Engineer: How does a binder grip a patch of glycine, alanine and cysteine, with so few large side chains to hold? That is the problem posed by this heavy-metal-associated domain-containing protein from Methanothrix sp.

The target sequence is: MRPKHNDLTQRIKGTRAEEGYRLRPAHKRAAKRPKKVGLDMSGNKRIELKISGMACGGCSAAVEKALAGLDGVSSARVDLGEKTAYVEYDSARLSEQDFRRAVEAAGYKVE

The starting minibinder, 87 residues long, is: DEEILREVRMILNEAENFDEILEDFKTPEQLRTAIRHHIAYMREFRRRRRKVKDPELRRLAEEADRAMMKELAKLREKLREILRELQ

Predicted complex (target, then binder):
Amino acid sequence: MRPKHNDLTQRIKGTRAEEGYRLRPAHKRAAKRPKKVGLDMSGNKRIELKISGMACGGCSAAVEKALAGLDGVSSARVDLGEKTAYVEYDSARLSEQDFRRAVEAAGYKVE
Amino acid sequence: DEEILREVRMILNEAENFDEILEDFKTPEQLRTAIRHHIAYMREFRRRRRKVKDPELRRLAEEADRAMMKELAKLREKLREILRELQ
Repeated sequence: MRPKHNDLTQRIKGTRAEEGYRLRPAHKRAAKRPKKVGLDMSGNKRIELKISGMACGGCSAAVEKALAGLDGVSSARVDLGEKTAYVEYDSARLSEQDFRRAVEAAGYKVE
Repeated sequence: DEEILREVRMILNEAENFDEILEDFKTPEQLRTAIRHHIAYMREFRRRRRKVKDPELRRLAEEADRAMMKELAKLREKLREILRELQ
């Protein structure tokens, strides 16, 4: 007997759901916020990184892990079909070169 | 275990397209890197799979594991093929 598909369809079609291959909502101003003089920065930036050499789930998982492991990244997702990583990060702490270095250390290239 | 369900979907979709995916690998270095990461991912997936209690999800996770084993064999055969051509 097959399980019902209704729950899966509803979760996929949710109007406000940002799960799986979509970016998660930006983190609210939470415990990760650095201490600042009168300034409260929670404006994460988003970047898309085109990555070559990545063709299977093991490859994309390795890239995702490398990016997500950087201090200052709030989310990292890789779309293998588009060969693109979507990264949300604290631009006061990280730059594009940090992402390029992490991807290259994993064995892939940022184009 | 919604995270495991997402992984299983990704793995099975990859398996359906893996012959086309293999065409993207051109060099021994690409394949060695892919094989290393494939093995590492399989190990992590197997650890997470042991915690699955839902019988239906467990069956799907076992199917995904078998698919990844077949993919690994294809990656290794492609590497052997390329290395023979360099002789």

Analyst: Such a patch exposes backbone to hydrogen bonding and offers shallow surfaces to cover. Every structure and binding effect here is a prediction, not a measurement. Each mutant alters the incumbent, the best binder so far, and is compared with it.

Engineer: Does binding rise with aspartate in place of both His37 and His38? His37 contacts the target's Ala62 and hydrogen-bonds to its Tyr108, while His38 grazes its Gly58.

Analyst: No, predicted binding falls sharply, and no reliable bound arrangement emerges. Adjacent negative charges may be costly to bury against this uncharged patch, though neither substitution can be blamed alone.

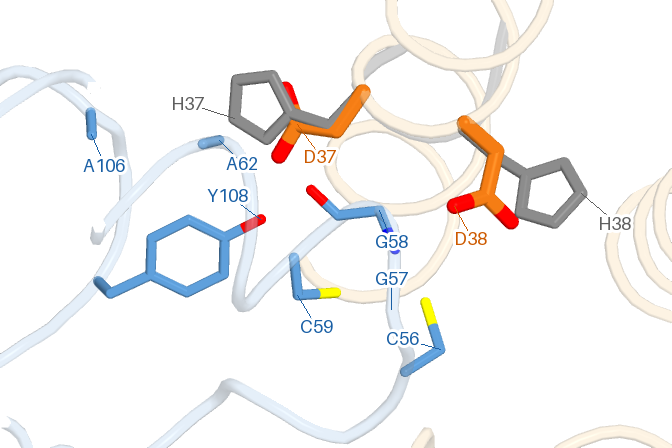
Aspartates replace His37 and His38 near target Cys56, Gly58, Ala62 and Tyr108, with old side chains gray, new ones orange and target residues blue. In every panel, a dashed line is a polar contact in that particular model; the discussion ignores those that don't recur across predictions.

Engineer: What does arginine in place of Lys51 do? That lysine has no lasting target contact.

Analyst: It leaves predicted binding about unchanged. The binder repositions, but arginine keeps the same charge and finds no partner either.

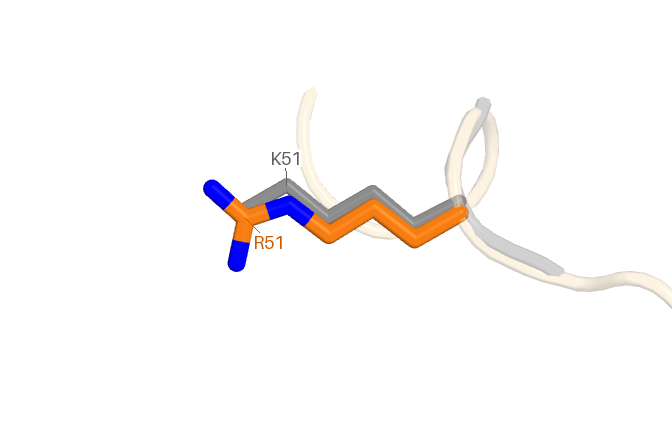
Arginine replaces Lys51, with no target residue close enough to draw.

Engineer: Rate serine in place of Asp1, glutamate in place of Asp24 and glutamine in place of Arg48. Only Asp24 engages the target, touching Ala55 and forming a salt bridge with Lys83.

Analyst: Strongly beneficial, the predictions say, and this becomes the incumbent. Glu24 keeps both interactions, while Ser1 and Gln48 make none. As the binder moves, its Thr33 reaches target Gly107, but its His37 loses the hydrogen bond and its Glu44 loses a salt bridge to target Lys65. These contacts don't explain so large a gain.

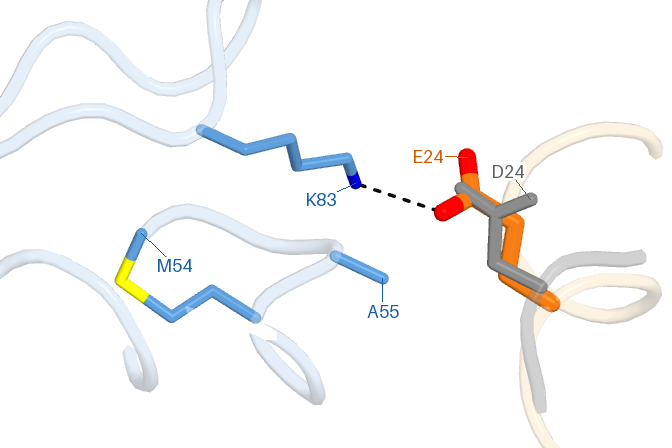
Glutamate replaces Asp24 beside target Met54, Ala55 and Lys83.

Engineer: Does binding rise with arginine in place of both Met10 and Ile21, in the first helix? Met10 has no stable partner, and Ile21 rests against target Ala55.

Analyst: Yes, predicted binding rises, and both are carried forward. Arg10 forms a salt bridge with target Glu64 and a hydrogen bond to the Val78 backbone. Arg21 hydrogen-bonds to the target's Ala55 backbone and lies against Ala55 and Leu80. The binder resettles: its Phe18 meets target Ala55 and Cys56, its Glu14 trades Cys56 and Gly57 for Leu80, and its Glu24 leaves Ala55. Arginine's reach and hydrogen-bond donors plausibly suit exposed backbone, but the credit belongs to the pair.

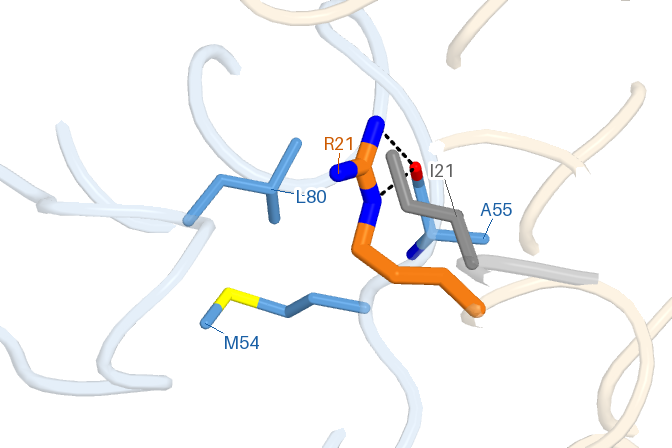
Arginine replaces Ile21 near target Met54, Ala55 and Leu80.

Engineer: Explain the effect of lysine in place of Glu3, which holds nothing on the target.

Analyst: Modelled binding stays about the same. Lys3 is also unengaged, which probably makes the charge reversal unimportant.

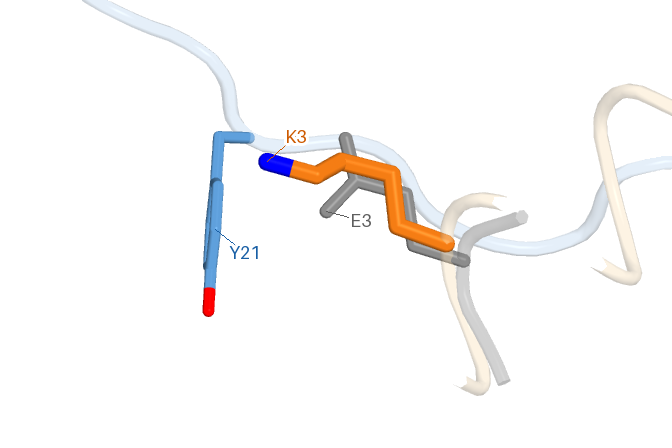
Lysine replaces Glu3, with target Tyr21 nearby.

Engineer: How would you rate glutamine in place of His38? In the incumbent, this second-helix histidine touches target Cys56 and hydrogen-bonds to the Gly58 backbone.

Analyst: Beneficial, most likely: predicted binding improves, making this the incumbent. Gln38 keeps the same contacts, so they don't account for the gain. A flexible, neutral amide may simply meet that backbone more comfortably than a ring.

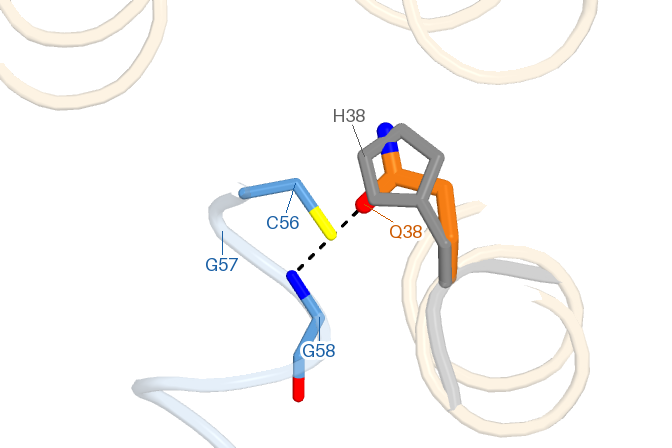
Glutamine replaces His38 beside target Cys56, Gly57 and Gly58.

Engineer: On this incumbent, does binding rise with arginine in place of the still unpartnered Lys51?

Analyst: No, the prediction stays flat. Once again, arginine forms no persistent contact.

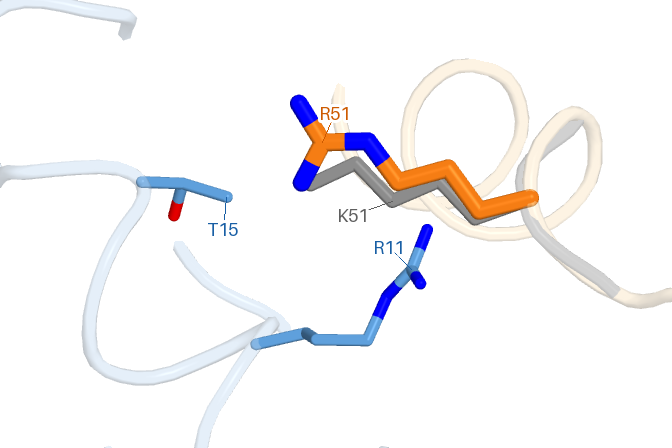
Arginine replaces Lys51, shown with target Arg11 and Thr15.

Engineer: What comes of isoleucine in place of Glu3, proline in place of Arg6 and alanine in place of Phe25? Only Phe25, in a loop, touches the target, at Gly53 and Ala55.

Analyst: Predicted binding hardly changes, so the incumbent stays. None of the new residues engages the target, and the binder shifts. The phenyl ring seems dispensable, at least in this combination.

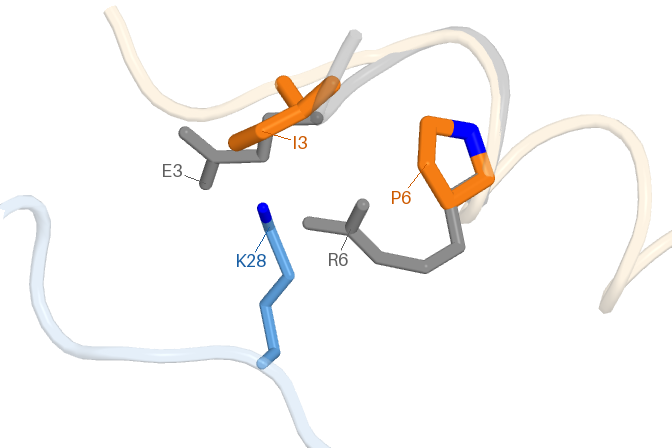
Isoleucine and proline replace Glu3 and Arg6, shown with target Lys28.

Engineer: Rate phenylalanine in place of Arg10, arginine in place of Glu24 and leucine in place of Gln48. Arg10 holds target Glu64 and Val78, Glu24 pairs with target Lys83, and Gln48 is free.

Analyst: Neutral, by prediction. The salt bridges go, but Phe10 meets target Gly57, and Leu48 brushes target Leu23. The binder's Arg24 lies along target Lys83 and hydrogen-bonds to the backbone of Met54, Leu80 and Gly81. Those new bonds may offset the losses.

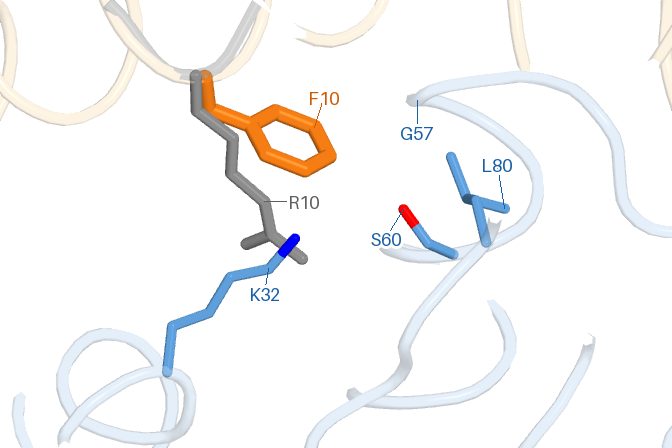
Phenylalanine replaces Arg10 near target Gly57, Ser60 and Leu80.

Engineer: Does binding rise with arginine in place of Lys53, a loop residue without a target partner?

Analyst: No, computed binding stays level. Arg53 is equally unengaged. A shift brings the binder's Arg10 near the like-charged target Arg77, with no evident net cost.

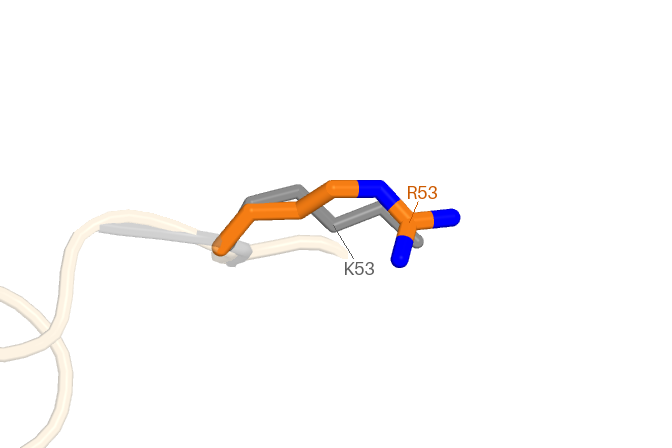
Arginine replaces Lys53, with no target residue within drawing range.

Engineer: Explain what tyrosine in place of Arg10 does by itself, given that arginine's links to target Glu64 and Val78.

Analyst: It impairs predicted binding. Tyr10 touches the target's Arg24 and Leu80 and hydrogen-bonds to its Ser60, which apparently cannot repay the lost salt bridge and backbone bond. The earlier phenylalanine came with other substitutions that may have masked a similar loss.

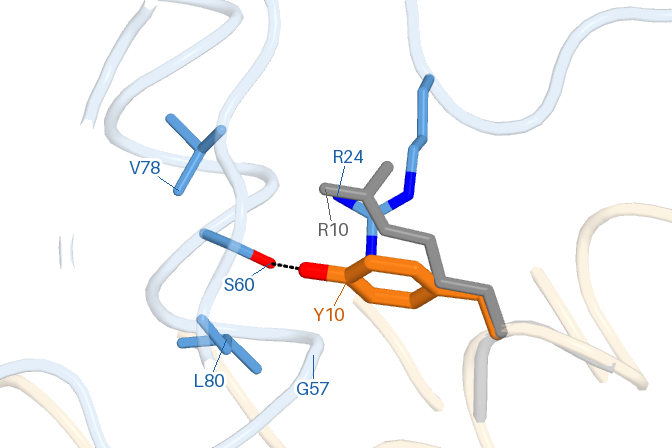
Tyrosine replaces Arg10 among target Arg24, Ser60, Val78 and Leu80.

Engineer: Rate threonine in place of Val8 and methionine in place of Ala34. Val8 makes no contact, while Ala34 skims target Cys56, Cys59 and Tyr108.

Analyst: Most likely neutral, according to the prediction. Thr8 stays uninvolved, and Met34 settles against target Ala55 and Cys59. There appears to be room for bulk, but no clear reward.

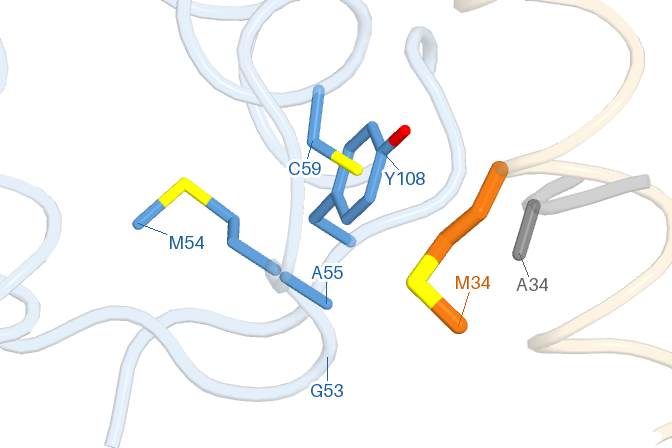
Methionine replaces Ala34 near target Ala55, Cys59 and Tyr108.

Engineer: Does binding rise with leucine in place of Ile82, which sits in the third helix without contacting the target?

Analyst: No, it is expected to stay flat. Leucine is similarly hydrophobic and also remains off the interface.

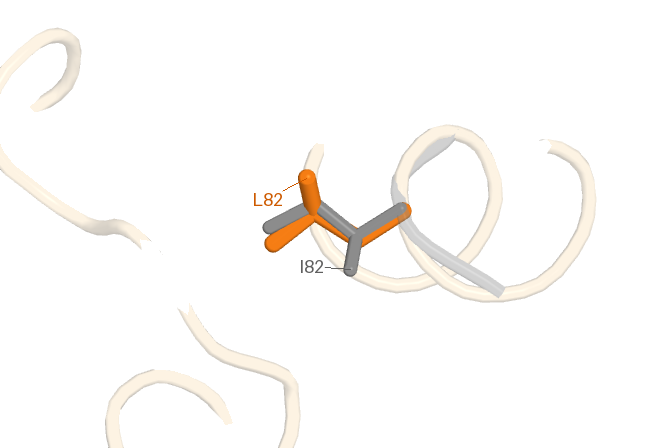
Leucine replaces Ile82, too far from the target for any of its residues to appear.

Engineer: What do tyrosine in place of Glu7 and aspartate in place of Glu24 do? Glu7 is unpartnered, and Glu24 has its salt bridge to target Lys83.

Analyst: They leave modelled binding much as it is. Tyr7 finds no stable partner, and Asp24 keeps the bridge. Either acid seems to serve, which cautions against crediting Glu24 alone for the earlier large gain.

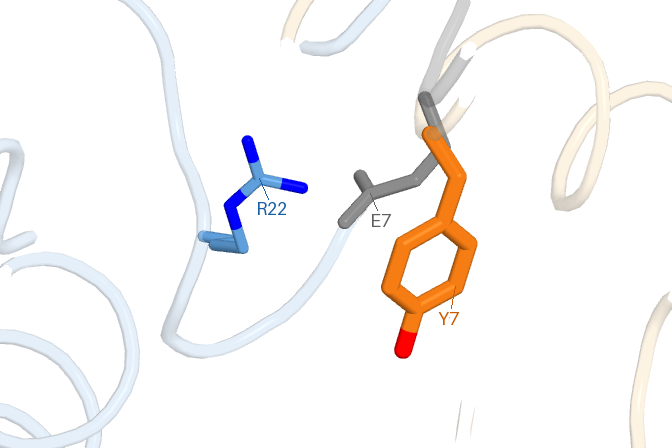
Tyrosine replaces Glu7, with target Arg22 nearby.

Engineer: Rate leucine in place of Arg6, serine in place of Glu7 and glutamate in place of Leu22. None of the originals holds the target.

Analyst: Neutral in the predictions. Leu6 and Ser7 remain free, Glu22 just reaches target Ala55, and the binder's Phe25 slips off target Gly53. These look like peripheral changes.

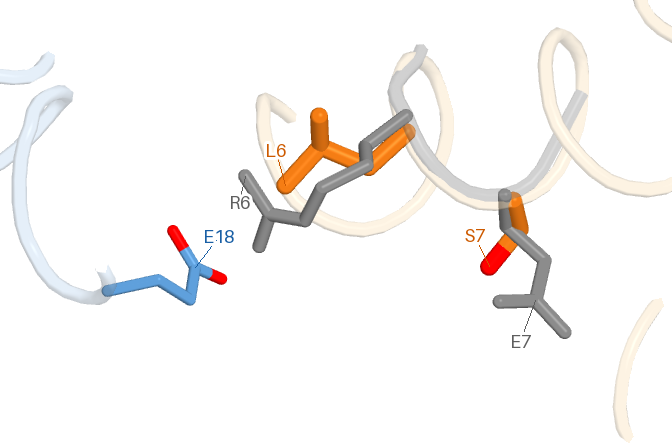
Leucine and serine replace Arg6 and Glu7, shown with target Glu18.

Engineer: Does binding rise with leucine in place of Thr33, threonine in place of His37 and tryptophan in place of Glu44? Thr33 touches target Gly107 and Tyr108. His37 spans target Gly58, Ala62 and Tyr108, with its hydrogen bond to that tyrosine restored. Glu44 is free.

Analyst: No, predicted binding drops steeply. Leu33 keeps the contacts and Trp44 makes none, but Thr37 reaches only target Gly58. The binder shifts, and its Arg10 loses the bond to target Val78. Shortening residue 37 is a plausible cause, although this mutant doesn't isolate it.

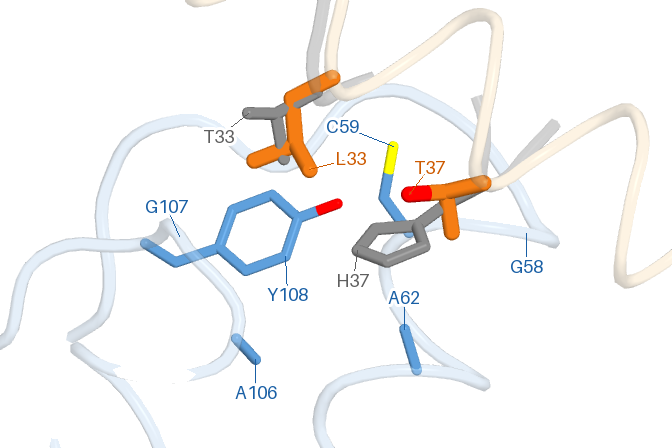
Leucine and threonine replace Thr33 and His37 near target Gly58, Ala62, Gly107 and Tyr108.

Engineer: Explain the effect of leucine in place of Glu3, methionine in place of Arg10 and valine in place of Tyr41. Glu3 is free, Arg10 holds target Glu64 and Val78, and Tyr41 covers target Gly57, Gly58 and Ala61.

Analyst: They severely impair predicted binding. Leu3 is unengaged, Met10 trades the polar links for contact with target Gly20, and Val41 retains only target Gly58. A broad ring can lie across glycines where valine cannot, so both interface substitutions may contribute.

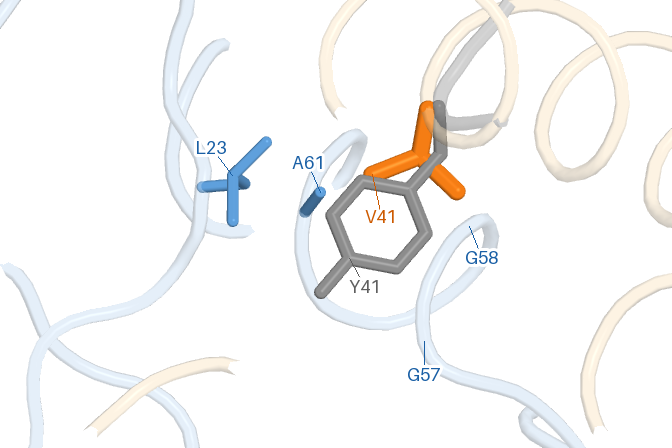
Valine replaces Tyr41 near target Gly57, Gly58 and Ala61.

Engineer: Rate proline in place of Arg21, which touches target Ala55 and Leu80 and bonds to the Ala55 backbone.

Analyst: Harmful, the prediction indicates. Pro21 still touches target Ala55 but loses the hydrogen bond and Leu80, and the binder's Phe25 leaves target Gly53. Proline has no hydrogen-bond donor and may also distort the helix.

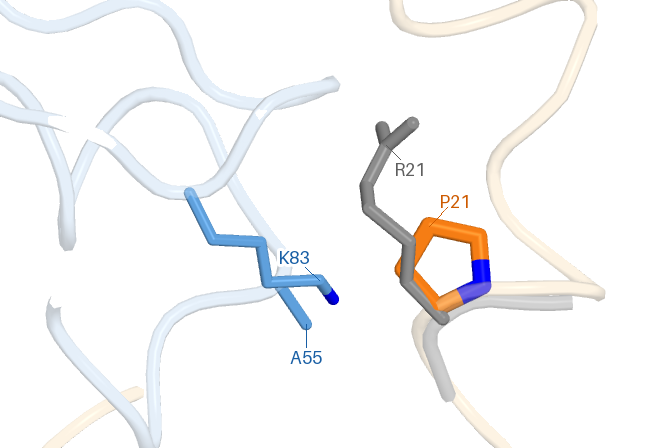
Proline replaces Arg21 near target Ala55 and Lys83.

Engineer: Does binding rise with leucine in place of Phe25, which rests on target Gly53 and Ala55?

Analyst: Yes, predicted binding rises, and this becomes the incumbent. Leu25 touches the same residues, so the contacts offer no explanation. Perhaps leucine fits this shallow loop more easily than a ring, while alanine falls short of it.

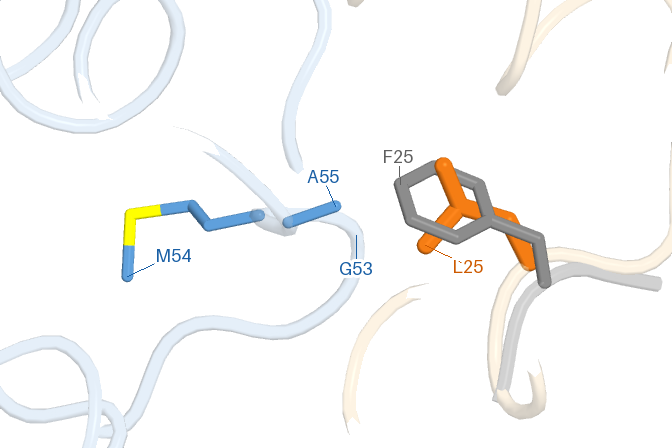
Leucine replaces Phe25 beside target Gly53, Met54 and Ala55.

Engineer: Which design comes out best overall?

Analyst: That last mutant, which carries Ser1, Arg10, Arg21, Glu24, Leu25, Gln38 and Gln48. It is predicted to bind far better than the start, with a confidently modelled interface.

Its sequence is: SEEILREVRRILNEAENFDERLEELKTPEQLRTAIRHQIAYMREFRRQRRKVKDPELRRLAEEADRAMMKELAKLREKLREILRELQ

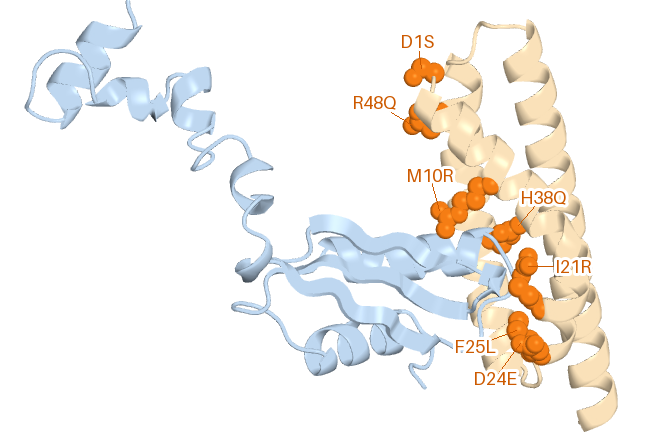
The final complex shows the target pale blue, the binder pale orange and the side chains that differ from the start as orange spheres.

Engineer: So what does this target want from a binder?

Analyst: The predictions favor long polar side chains that reach its exposed backbone: binder Arg10 to target Val78 along with the Glu64 salt bridge, Arg21 to Ala55, and neutral Gln38 to Gly58. Either acid at binder position 24 can pair with target Lys83.

They also favor covering the small residues. Binder Leu25 lies over target Gly53 and Ala55, Phe18 over Ala55 and Cys56, and Tyr41 over Gly57, Gly58 and Ala61. Binder His37 and Thr33 meet target Tyr108, and Glu14 meets target Leu80, though Glu14 and Phe18 are never varied.

They argue against tyrosine at binder position 10 and proline at 21. Paired aspartates at 37 and 38 and small side chains at 37 or 41 also look worth avoiding, though that evidence comes from combined substitutions. Changes away from the interface, as at 3, 51, 53 and 82, offer little predicted gain.